Mutating a minibinder against a cyanobacterial nucleotidyl transferase domain protein

The target is a polymerase nucleotidyl transferase domain-containing protein from Cyanobacteriota.

Target sequence: MNEQILNRLDISPLKLTNFCQENYILELSVFGSVLRDDFTKISDIDILVIFDPQIKLSLMDLVGIQYKLEEKIGRKVDLIEKRSIENSHNWIRRKNILETAQIIYQESFFMR

Starting binder: DDDDYFLFNDDYFEFARIFKKYARLIRRSKNDSEALKLFAKIMKKFKDTEFYSDVEEFYYFWMKNR

Folding the sequences together gives this model.
Amino acid sequence: MNEQILNRLDISPLKLTNFCQENYILELSVFGSVLRDDFTKISDIDILVIFDPQIKLSLMDLVGIQYKLEEKIGRKVDLIEKRSIENSHNWIRRKNILETAQIIYQESFFMR
Amino acid sequence: DDDDYFLFNDDYFEFARIFKKYARLIRRSKNDSEALKLFAKIMKKFKDTEFYSDVEEFYYFWMKNR
Repeated sequence: MNEQILNRLDISPLKLTNFCQENYILELSVFGSVLRDDFTKISDIDILVIFDPQIKLSLMDLVGIQYKLEEKIGRKVDLIEKRSIENSHNWIRRKNILETAQIIYQESFFMR
Repeated sequence: DDDDYFLFNDDYFEFARIFKKYARLIRRSKNDSEALKLFAKIMKKFKDTEFYSDVEEFYYFWMKNR
């Protein structure tokens, strides 16, 4: 468990685990400013998510999950499905995000 | 003005990106008139796609909770 990152998110490991399990999340990663020294109290949180592929989520569900996470951490969150970045034609952005992202939650049985 | 762009049904990640963008703009709108203009734009972008029902569901949710 990456305690320094979780402290910046102001969320306990237990609350994060419960949130992910309740919302069909197999993996959460953070990227962007939360990993750098220029992170501030007003910085947004950039998050990559992998949902259980057996669960069909509507676009309304996705937005709802994003807002629920914002409520729990008290900051604005940009919740982006990891596969969207993997499919991005912007190879510089794809490389930078995927190589720097840090996993903060992963189901024990999940294989990438 | 790029709000006339039509999207194909197979582009889920692009529709998800657009939906998240408009959901944030609508939730931050200052009055009902601004929100309704944004709904008109997203409804036009999603017309004839499999995701149009998601926009309709969002509209009903917004109407109930405004």

Every structure and binding outcome here is a computed prediction, not a measurement.

Q: The binder's Tyr12 rests on target Leu59 and Glu81 and hydrogen-bonds to the latter. Its Phe13 lies against target Glu81, Arg83 and Ser84, and its Phe61 against Met60. Is Y12D/F13R/F61M good or bad news for binding?

A: Very bad news, by prediction. The binder no longer finds a reliable position. Removing three aromatic rings probably costs too much packing surface, and Asp12 may repel target Glu81, but we cannot separate these effects.

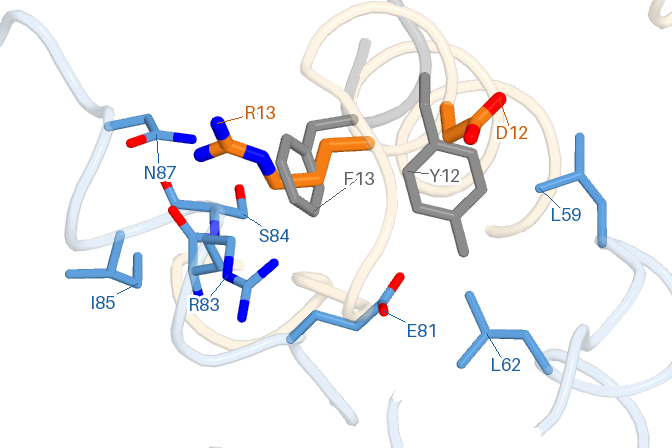
F13R and Y12D laid onto the earlier pose near target Leu59, Glu81, Arg83 and Ser84, with old side chains gray, new ones orange and target residues blue. The close-ups each come from a single predicted structure, whose polar contacts are dashed; the text follows the consensus of the predictions, so the two can differ.

Q: Binder Ala16, in helix 2, only grazes target Leu59 and Leu62. Would the A16Q variant bind more weakly or more strongly than the incumbent, our best design so far?

A: Much more weakly, the prediction says. No convincing complex forms. Light contact need not mean spare room, and glutamine may be too long for this gap.

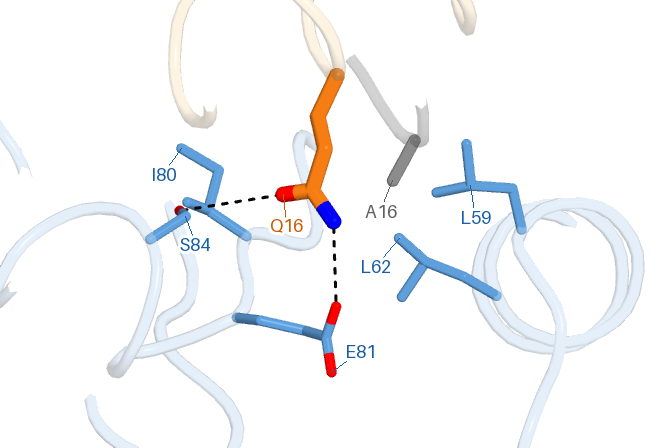
A16Q near target Leu59, Leu62, Ile80 and Glu81.

Q: Binder Arg24 hydrogen-bonds to the backbone of target Val77. Binder Asp54 leans on target Leu59 and bonds to its backbone, while Phe61 covers target Met60. How does R24K/D54Q/F61Y change affinity?

A: It sharply lowers predicted affinity and leaves the binder's placement uncertain. Backbone hydrogen bonds demand precise reach, which a shorter lysine or a longer glutamine might miss.

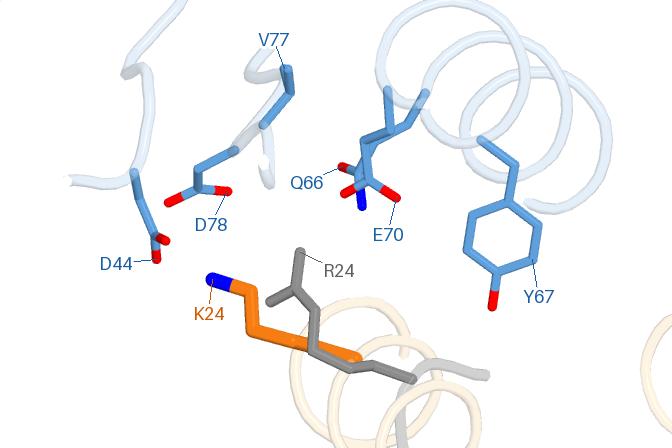
R24K near target Tyr67, Glu70 and Val77.

Q: Now take F61Y alone, on the ring that meets target Met60. Is it an upgrade or a downgrade?

A: Neither; it is a predicted sideways move, and the incumbent stays. Tyrosine keeps the Met60 contact, and binder Arg28 no longer sits near the like charge of target Lys76. The hydroxyl seems tolerated, which points to R24K, D54Q or the combination in the previous round.

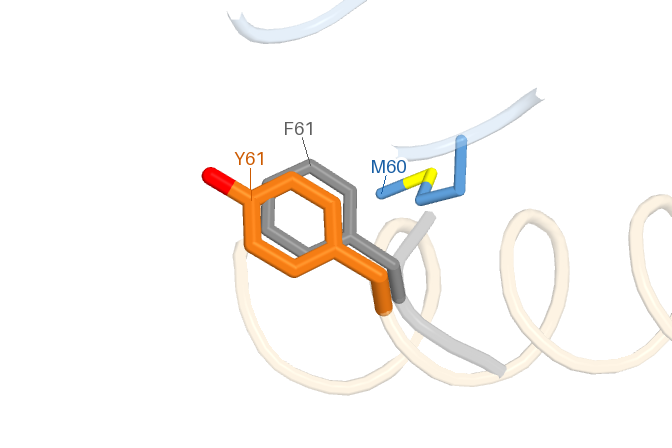
F61Y beside target Met60.

Q: Return to binder Ala16, lightly touching target Leu59 and Leu62. Hypothetically, would A16K make binding worse or better?

A: Far worse, as modelled, with no dependable pose. Lysine might in principle pair with target Glu81, but fitting a long, charged chain beside two leucines probably costs more.

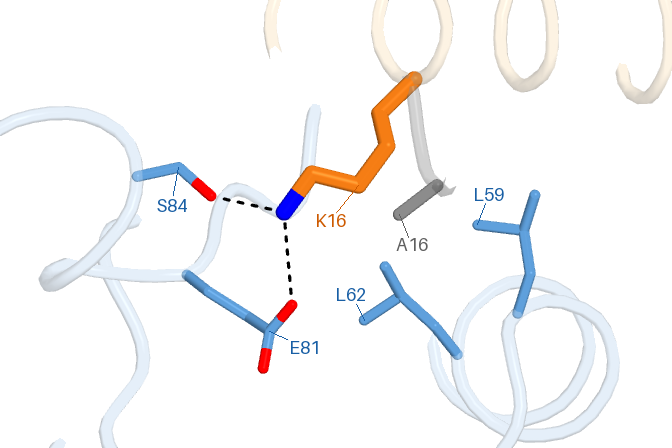
A16K near target Leu59, Leu62 and Glu81.

Q: Binder Phe13 contacts target Glu81, Arg83 and Ser84. Binder Lys20 touches target Leu62 and bonds to the backbone of Leu79, as binder Arg24 does to that of Val77. Does F13Y/K20I/R24L improve the fit?

A: No, predicted binding worsens greatly, and no clear arrangement emerges. Isoleucine and leucine side chains cannot donate hydrogen bonds, so losing both backbone links is a plausible cause. We learn little about F13Y itself.

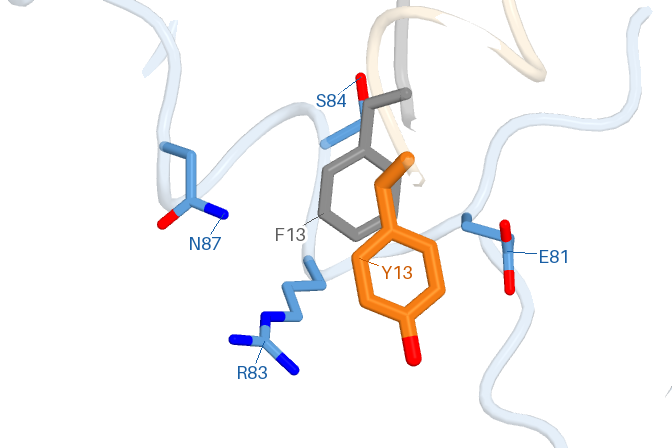
F13Y near target Glu81, Arg83, Ser84 and Asn87.

Q: Binder Glu57, in helix 4, lies against target Met60. May I ask whether E57H is good or bad news?

A: Bad news for predicted binding, though milder than the earlier losses. Histidine only brushes Met60. Glutamate's flexible carbon stem may follow the methionine better than a rigid ring does.

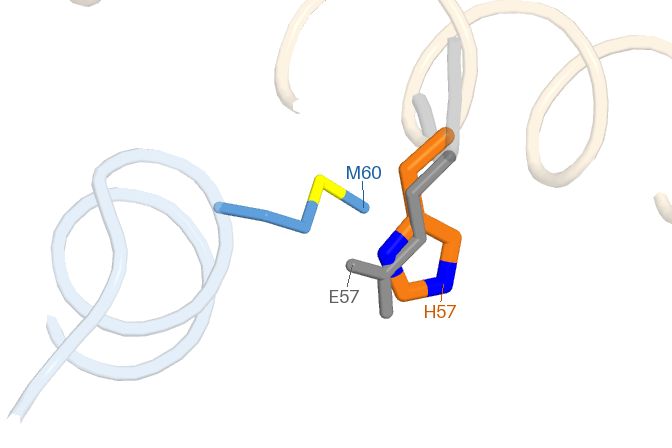
E57H beside target Met60.

Q: Binder Arg28 sits near the like charge of target Lys76. Binder Phe51 and Asp54 both touch target Leu59, with Asp54 bonding to its backbone. Would R28D/F51W/D54Y bind more weakly or more strongly?

A: Far more weakly, by prediction. The binder cannot be placed reliably. Reversing the charge looks sensible, but two enlarged side chains may crowd Leu59 and overwhelm any benefit.

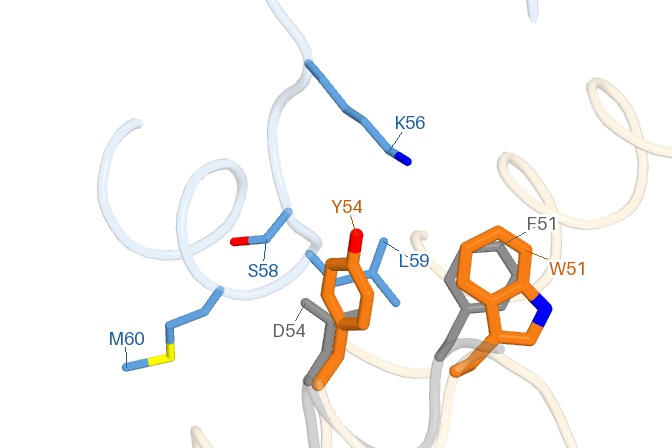
D54Y and F51W laid onto the earlier pose near target Ser58, Leu59 and Met60.

Q: Binder Phe58, also in helix 4, presses on target Met60. How does F58L change affinity?

A: It greatly raises predicted affinity, and this variant becomes the incumbent. Leucine still meets Met60, and binder Asp54 gains a hydrogen bond to that residue's backbone. A smaller hydrophobic side chain may let the helix settle more snugly.

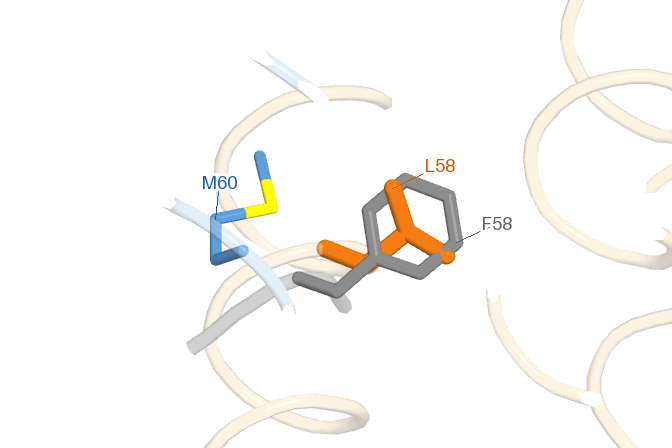
F58L beside target Met60.

Q: With F58L carried forward, binder Phe13 still covers target Glu81, Arg83 and Ser84. Binder Arg24 contacts target Tyr67, Lys76 and Val77, binder Arg27 rests on Tyr67, and both arginines form salt bridges with target Glu70. Is F13W/R24Y/R27Q an upgrade or a downgrade?

A: A large predicted downgrade. The binder shifts: its Trp13 misses target Arg83, its Tyr24 and Gln27 merely skim Tyr67, and its Tyr12 leaves target Glu81. A new hydrogen bond from binder Lys20 to target Gln66 apparently cannot offset this and the lost salt bridges.

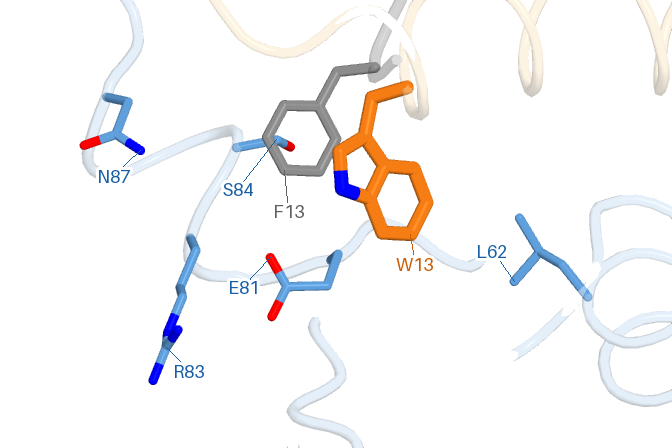
F13W near target Glu81, Arg83 and Ser84.

Q: Binder Phe19, in helix 2, spans target Leu59, Met60 and Val63. Would F19I make binding worse or better?

A: Much worse, as computed, and the complex is poorly defined. Hydrophobicity alone seems insufficient, since the shorter, branched isoleucine probably cannot cover the patch as the ring does.

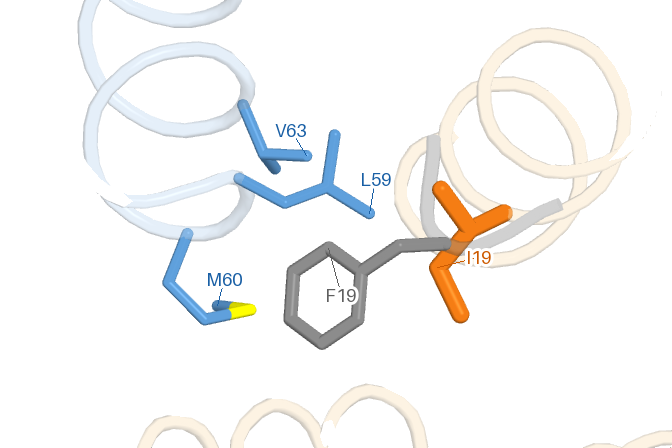
F19I near target Leu59, Met60 and Val63.

Q: Binder Tyr12 touches target Leu59 and Glu81, Phe13 the target's Glu81, Arg83 and Ser84, and Phe19 that same hydrophobic patch. Does Y12K/F13L/F19V improve complementarity?

A: No, modelled binding falls steeply, with no trustworthy pose. Given F19I, valine at 19 is suspect, though losing the other rings may also matter.

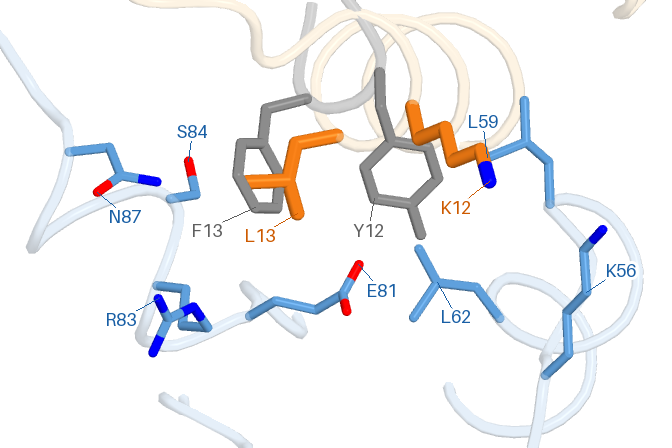
F13L and Y12K laid onto the earlier pose near target Leu59, Glu81, Arg83 and Ser84.

Q: Binder Ala16 still sits at the edge of target Leu59 and Leu62. Is a hydrophobic replacement, A16L, good or bad news?

A: Very bad news for predicted binding. Leucine hardly reaches Leu59, and the binder moves. Its Tyr12 loses target Leu59 and Glu81, although its Asp10 gains a salt bridge to target Arg93 and its Phe13 meets target Ile85 and Arg93. Polar, charged and hydrophobic replacements have all lost here, suggesting that size is the problem.

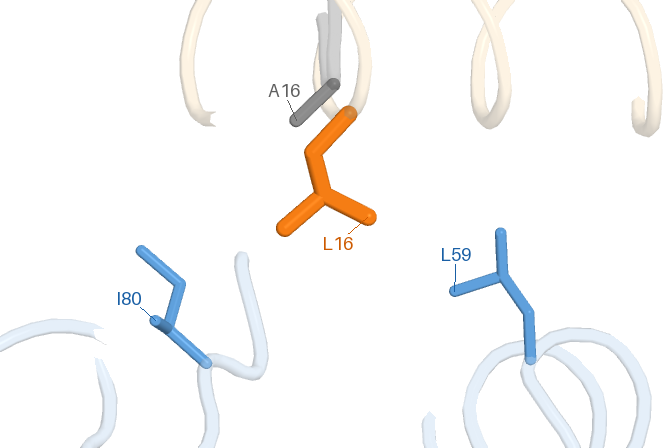
A16L near target Leu59 and Ile80, with the old binder laid onto the new pose.

Q: Binder Asp1 has no lasting contact, Phe13 lies on target Glu81, Arg83 and Ser84, and binder Asp54 bonds to the backbones of target Leu59 and Met60. Would D1S/F13Y/D54S bind more weakly or more strongly?

A: More strongly, by prediction, and all three mutations join F58L in the incumbent. Ser1 grazes target Pro53, Tyr13 lies against target Ile80, Ile85 and Arg93, and Ser54 keeps the Leu59 contact and bond but not the Met60 bond. Binder Tyr5 gains packing on target Arg83 and Glu86, plus a hydrogen bond to Glu86.

In exchange, binder Tyr12 and Ala23 lose hydrogen bonds to target Glu81 and Tyr67, respectively, and binder Lys20 leaves target Leu62. The new contacts from helix 1 may outweigh these losses, but no single mutation can take the credit.

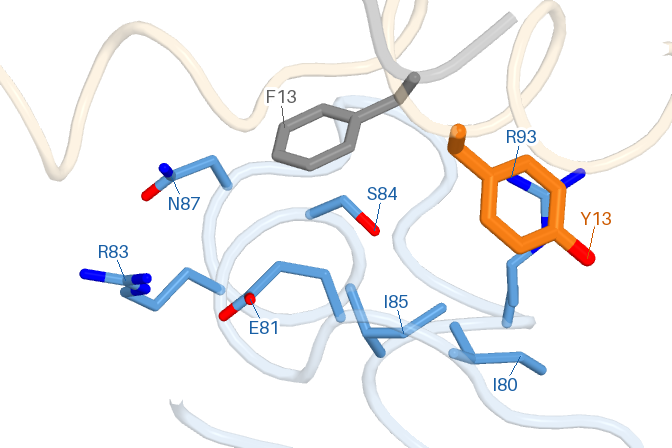
F13Y near target Ile80, Glu81, Ile85 and Arg93.

Q: Binder Asp10 now hydrogen-bonds to target Ser88 and His89. Binder Lys20 touches target Val63, pairs with Asp78 and bonds to the Leu79 backbone, while binder Arg27 rests on target Tyr67. How does D10E/K20R/R27K change affinity?

A: Predicted affinity drops sharply. Glu10 scarcely reaches His89, Arg20 keeps only the salt bridge, and binder Tyr5 loses target Arg83 and Glu86, though Lys27 adds a bridge to target Glu70. Every charge is conserved, so side-chain length and shape probably matter.

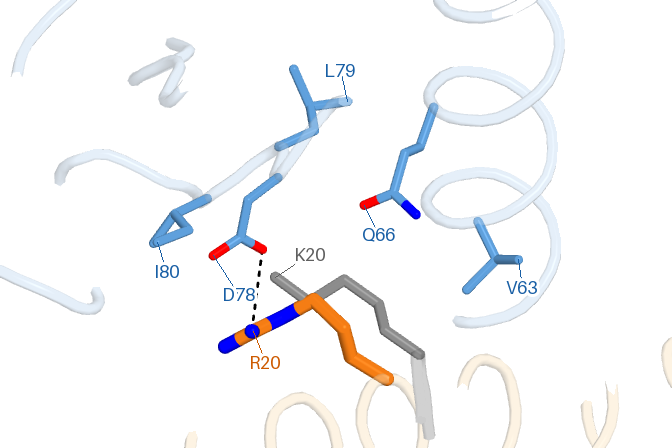
K20R near target Val63, Asp78 and Leu79.

Q: Binder Phe8, in a loop, covers target Glu81, Arg83 and Ser84, and its backbone bonds to target Asn87. Binder Phe15 grazes target Leu59, and Phe19 spans target Leu59, Met60 and Val63. Is F8Q/F15D/F19N an upgrade or a downgrade?

A: A severe predicted downgrade, with no settled placement. Swapping these rings for polar groups probably strips the target's hydrophobic patch of its cover and may also unsettle the binder's fold.

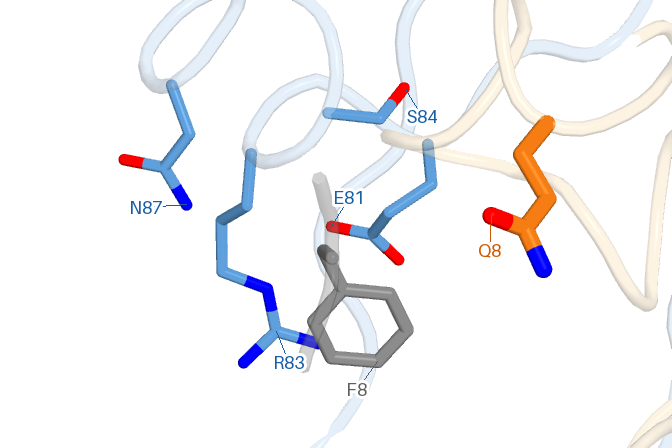
F8Q laid onto the earlier pose near target Glu81, Arg83, Ser84 and Asn87.

Q: Binder Tyr5 lies against target Arg83, Glu86 and Asn87, hydrogen-bonding to Glu86 and, through its backbone, to Asn87. Hypothetically, would Y5W make binding worse or better?

A: Far worse, as modelled. Tryptophan finds no stable contact, and binder Phe8 loses target Glu81, Ser84 and its bond to Asn87. The bulkier ring lacks tyrosine's hydroxyl and seems to dislodge the neighbouring loop too.

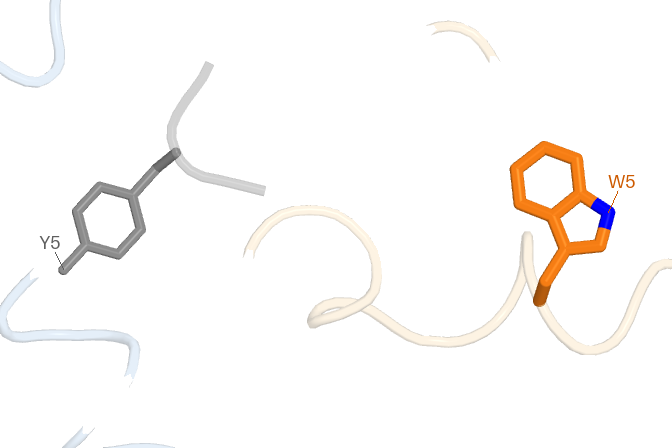
Y5W, with the old binder laid onto the new pose.

Q: Binder Phe8 covers target Glu81, Arg83 and Ser84, while binder Phe51 and Leu58 meet target Leu59 and Met60, respectively. Does F8A/F51G/L58M improve complementarity?

A: No, computed binding is much worse. Met58 keeps the contact with target Met60, but Ala8 and Gly51 hold nothing steadily, and binder Tyr5 loses target Arg83 and Glu86. The missing rings are the likelier cause, and glycine may also loosen helix 4.

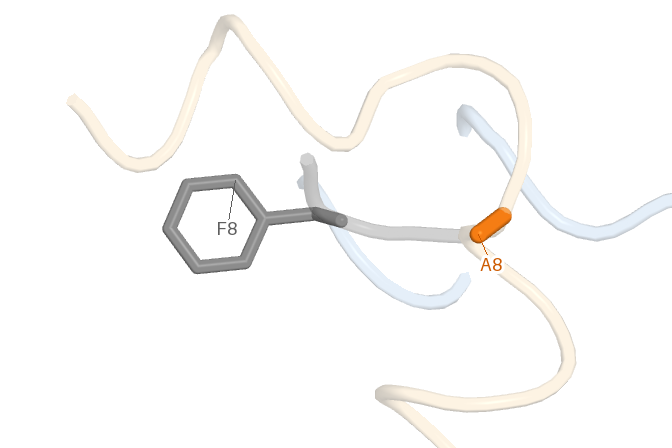
F8A, with the old binder laid onto the new pose.

Q: Binder Asp10 hydrogen-bonds to Ser88 and His89 in a target loop, including the His89 backbone. Is D10V good or bad news?

A: Very bad news, the prediction says. Valine makes no lasting contact, and binder Tyr5 again loses target Arg83 and Glu86. Binder Asp11 picks up a bond to Ser88, apparently a poor substitute. Asp10's carboxylate probably helps hold this end of the binder in place.

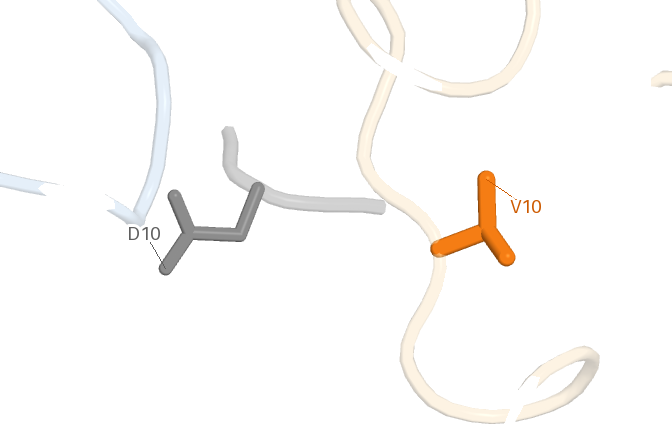
D10V, with the old binder laid onto the new pose.

The best design overall carries D1S/F13Y/D54S/F58L. It has a confidently modelled interface and is predicted to bind far better than the start.

Final sequence: SDDDYFLFNDDYYEFARIFKKYARLIRRSKNDSEALKLFAKIMKKFKDTEFYSSVEELYYFWMKNR

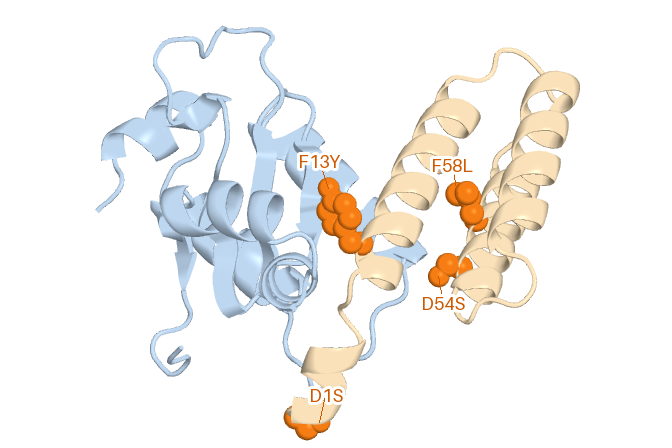
The whole final complex, with the target pale blue, the binder pale orange and the side chains that differ from the start as orange spheres.

Over the target's Leu59, Met60 and Val63, the predictions favor a closely fitted hydrophobic surface. On the binder, that means phenylalanine at 19, leucine rather than phenylalanine at 58, phenylalanine or tyrosine at 61, and probably phenylalanine at 51. Nearby they favor a small alanine at 16, glutamate over histidine at 57, and apparently a short hydrogen-bonding residue, serine or aspartate, at 54.

Along the target's stretch from Ile80 to Arg93, they favor binder Tyr5 and Asp10, each tested alone. Combined mutations give weaker support to rings at binder positions 8, 12 and 13, to Lys20 facing target Asp78 and Leu79, and to Arg24 facing target Tyr67 and Glu70. The predictions argue against enlarging position 16, stripping several interface rings at once, or assuming that a side chain of the same charge or class will make the same contacts.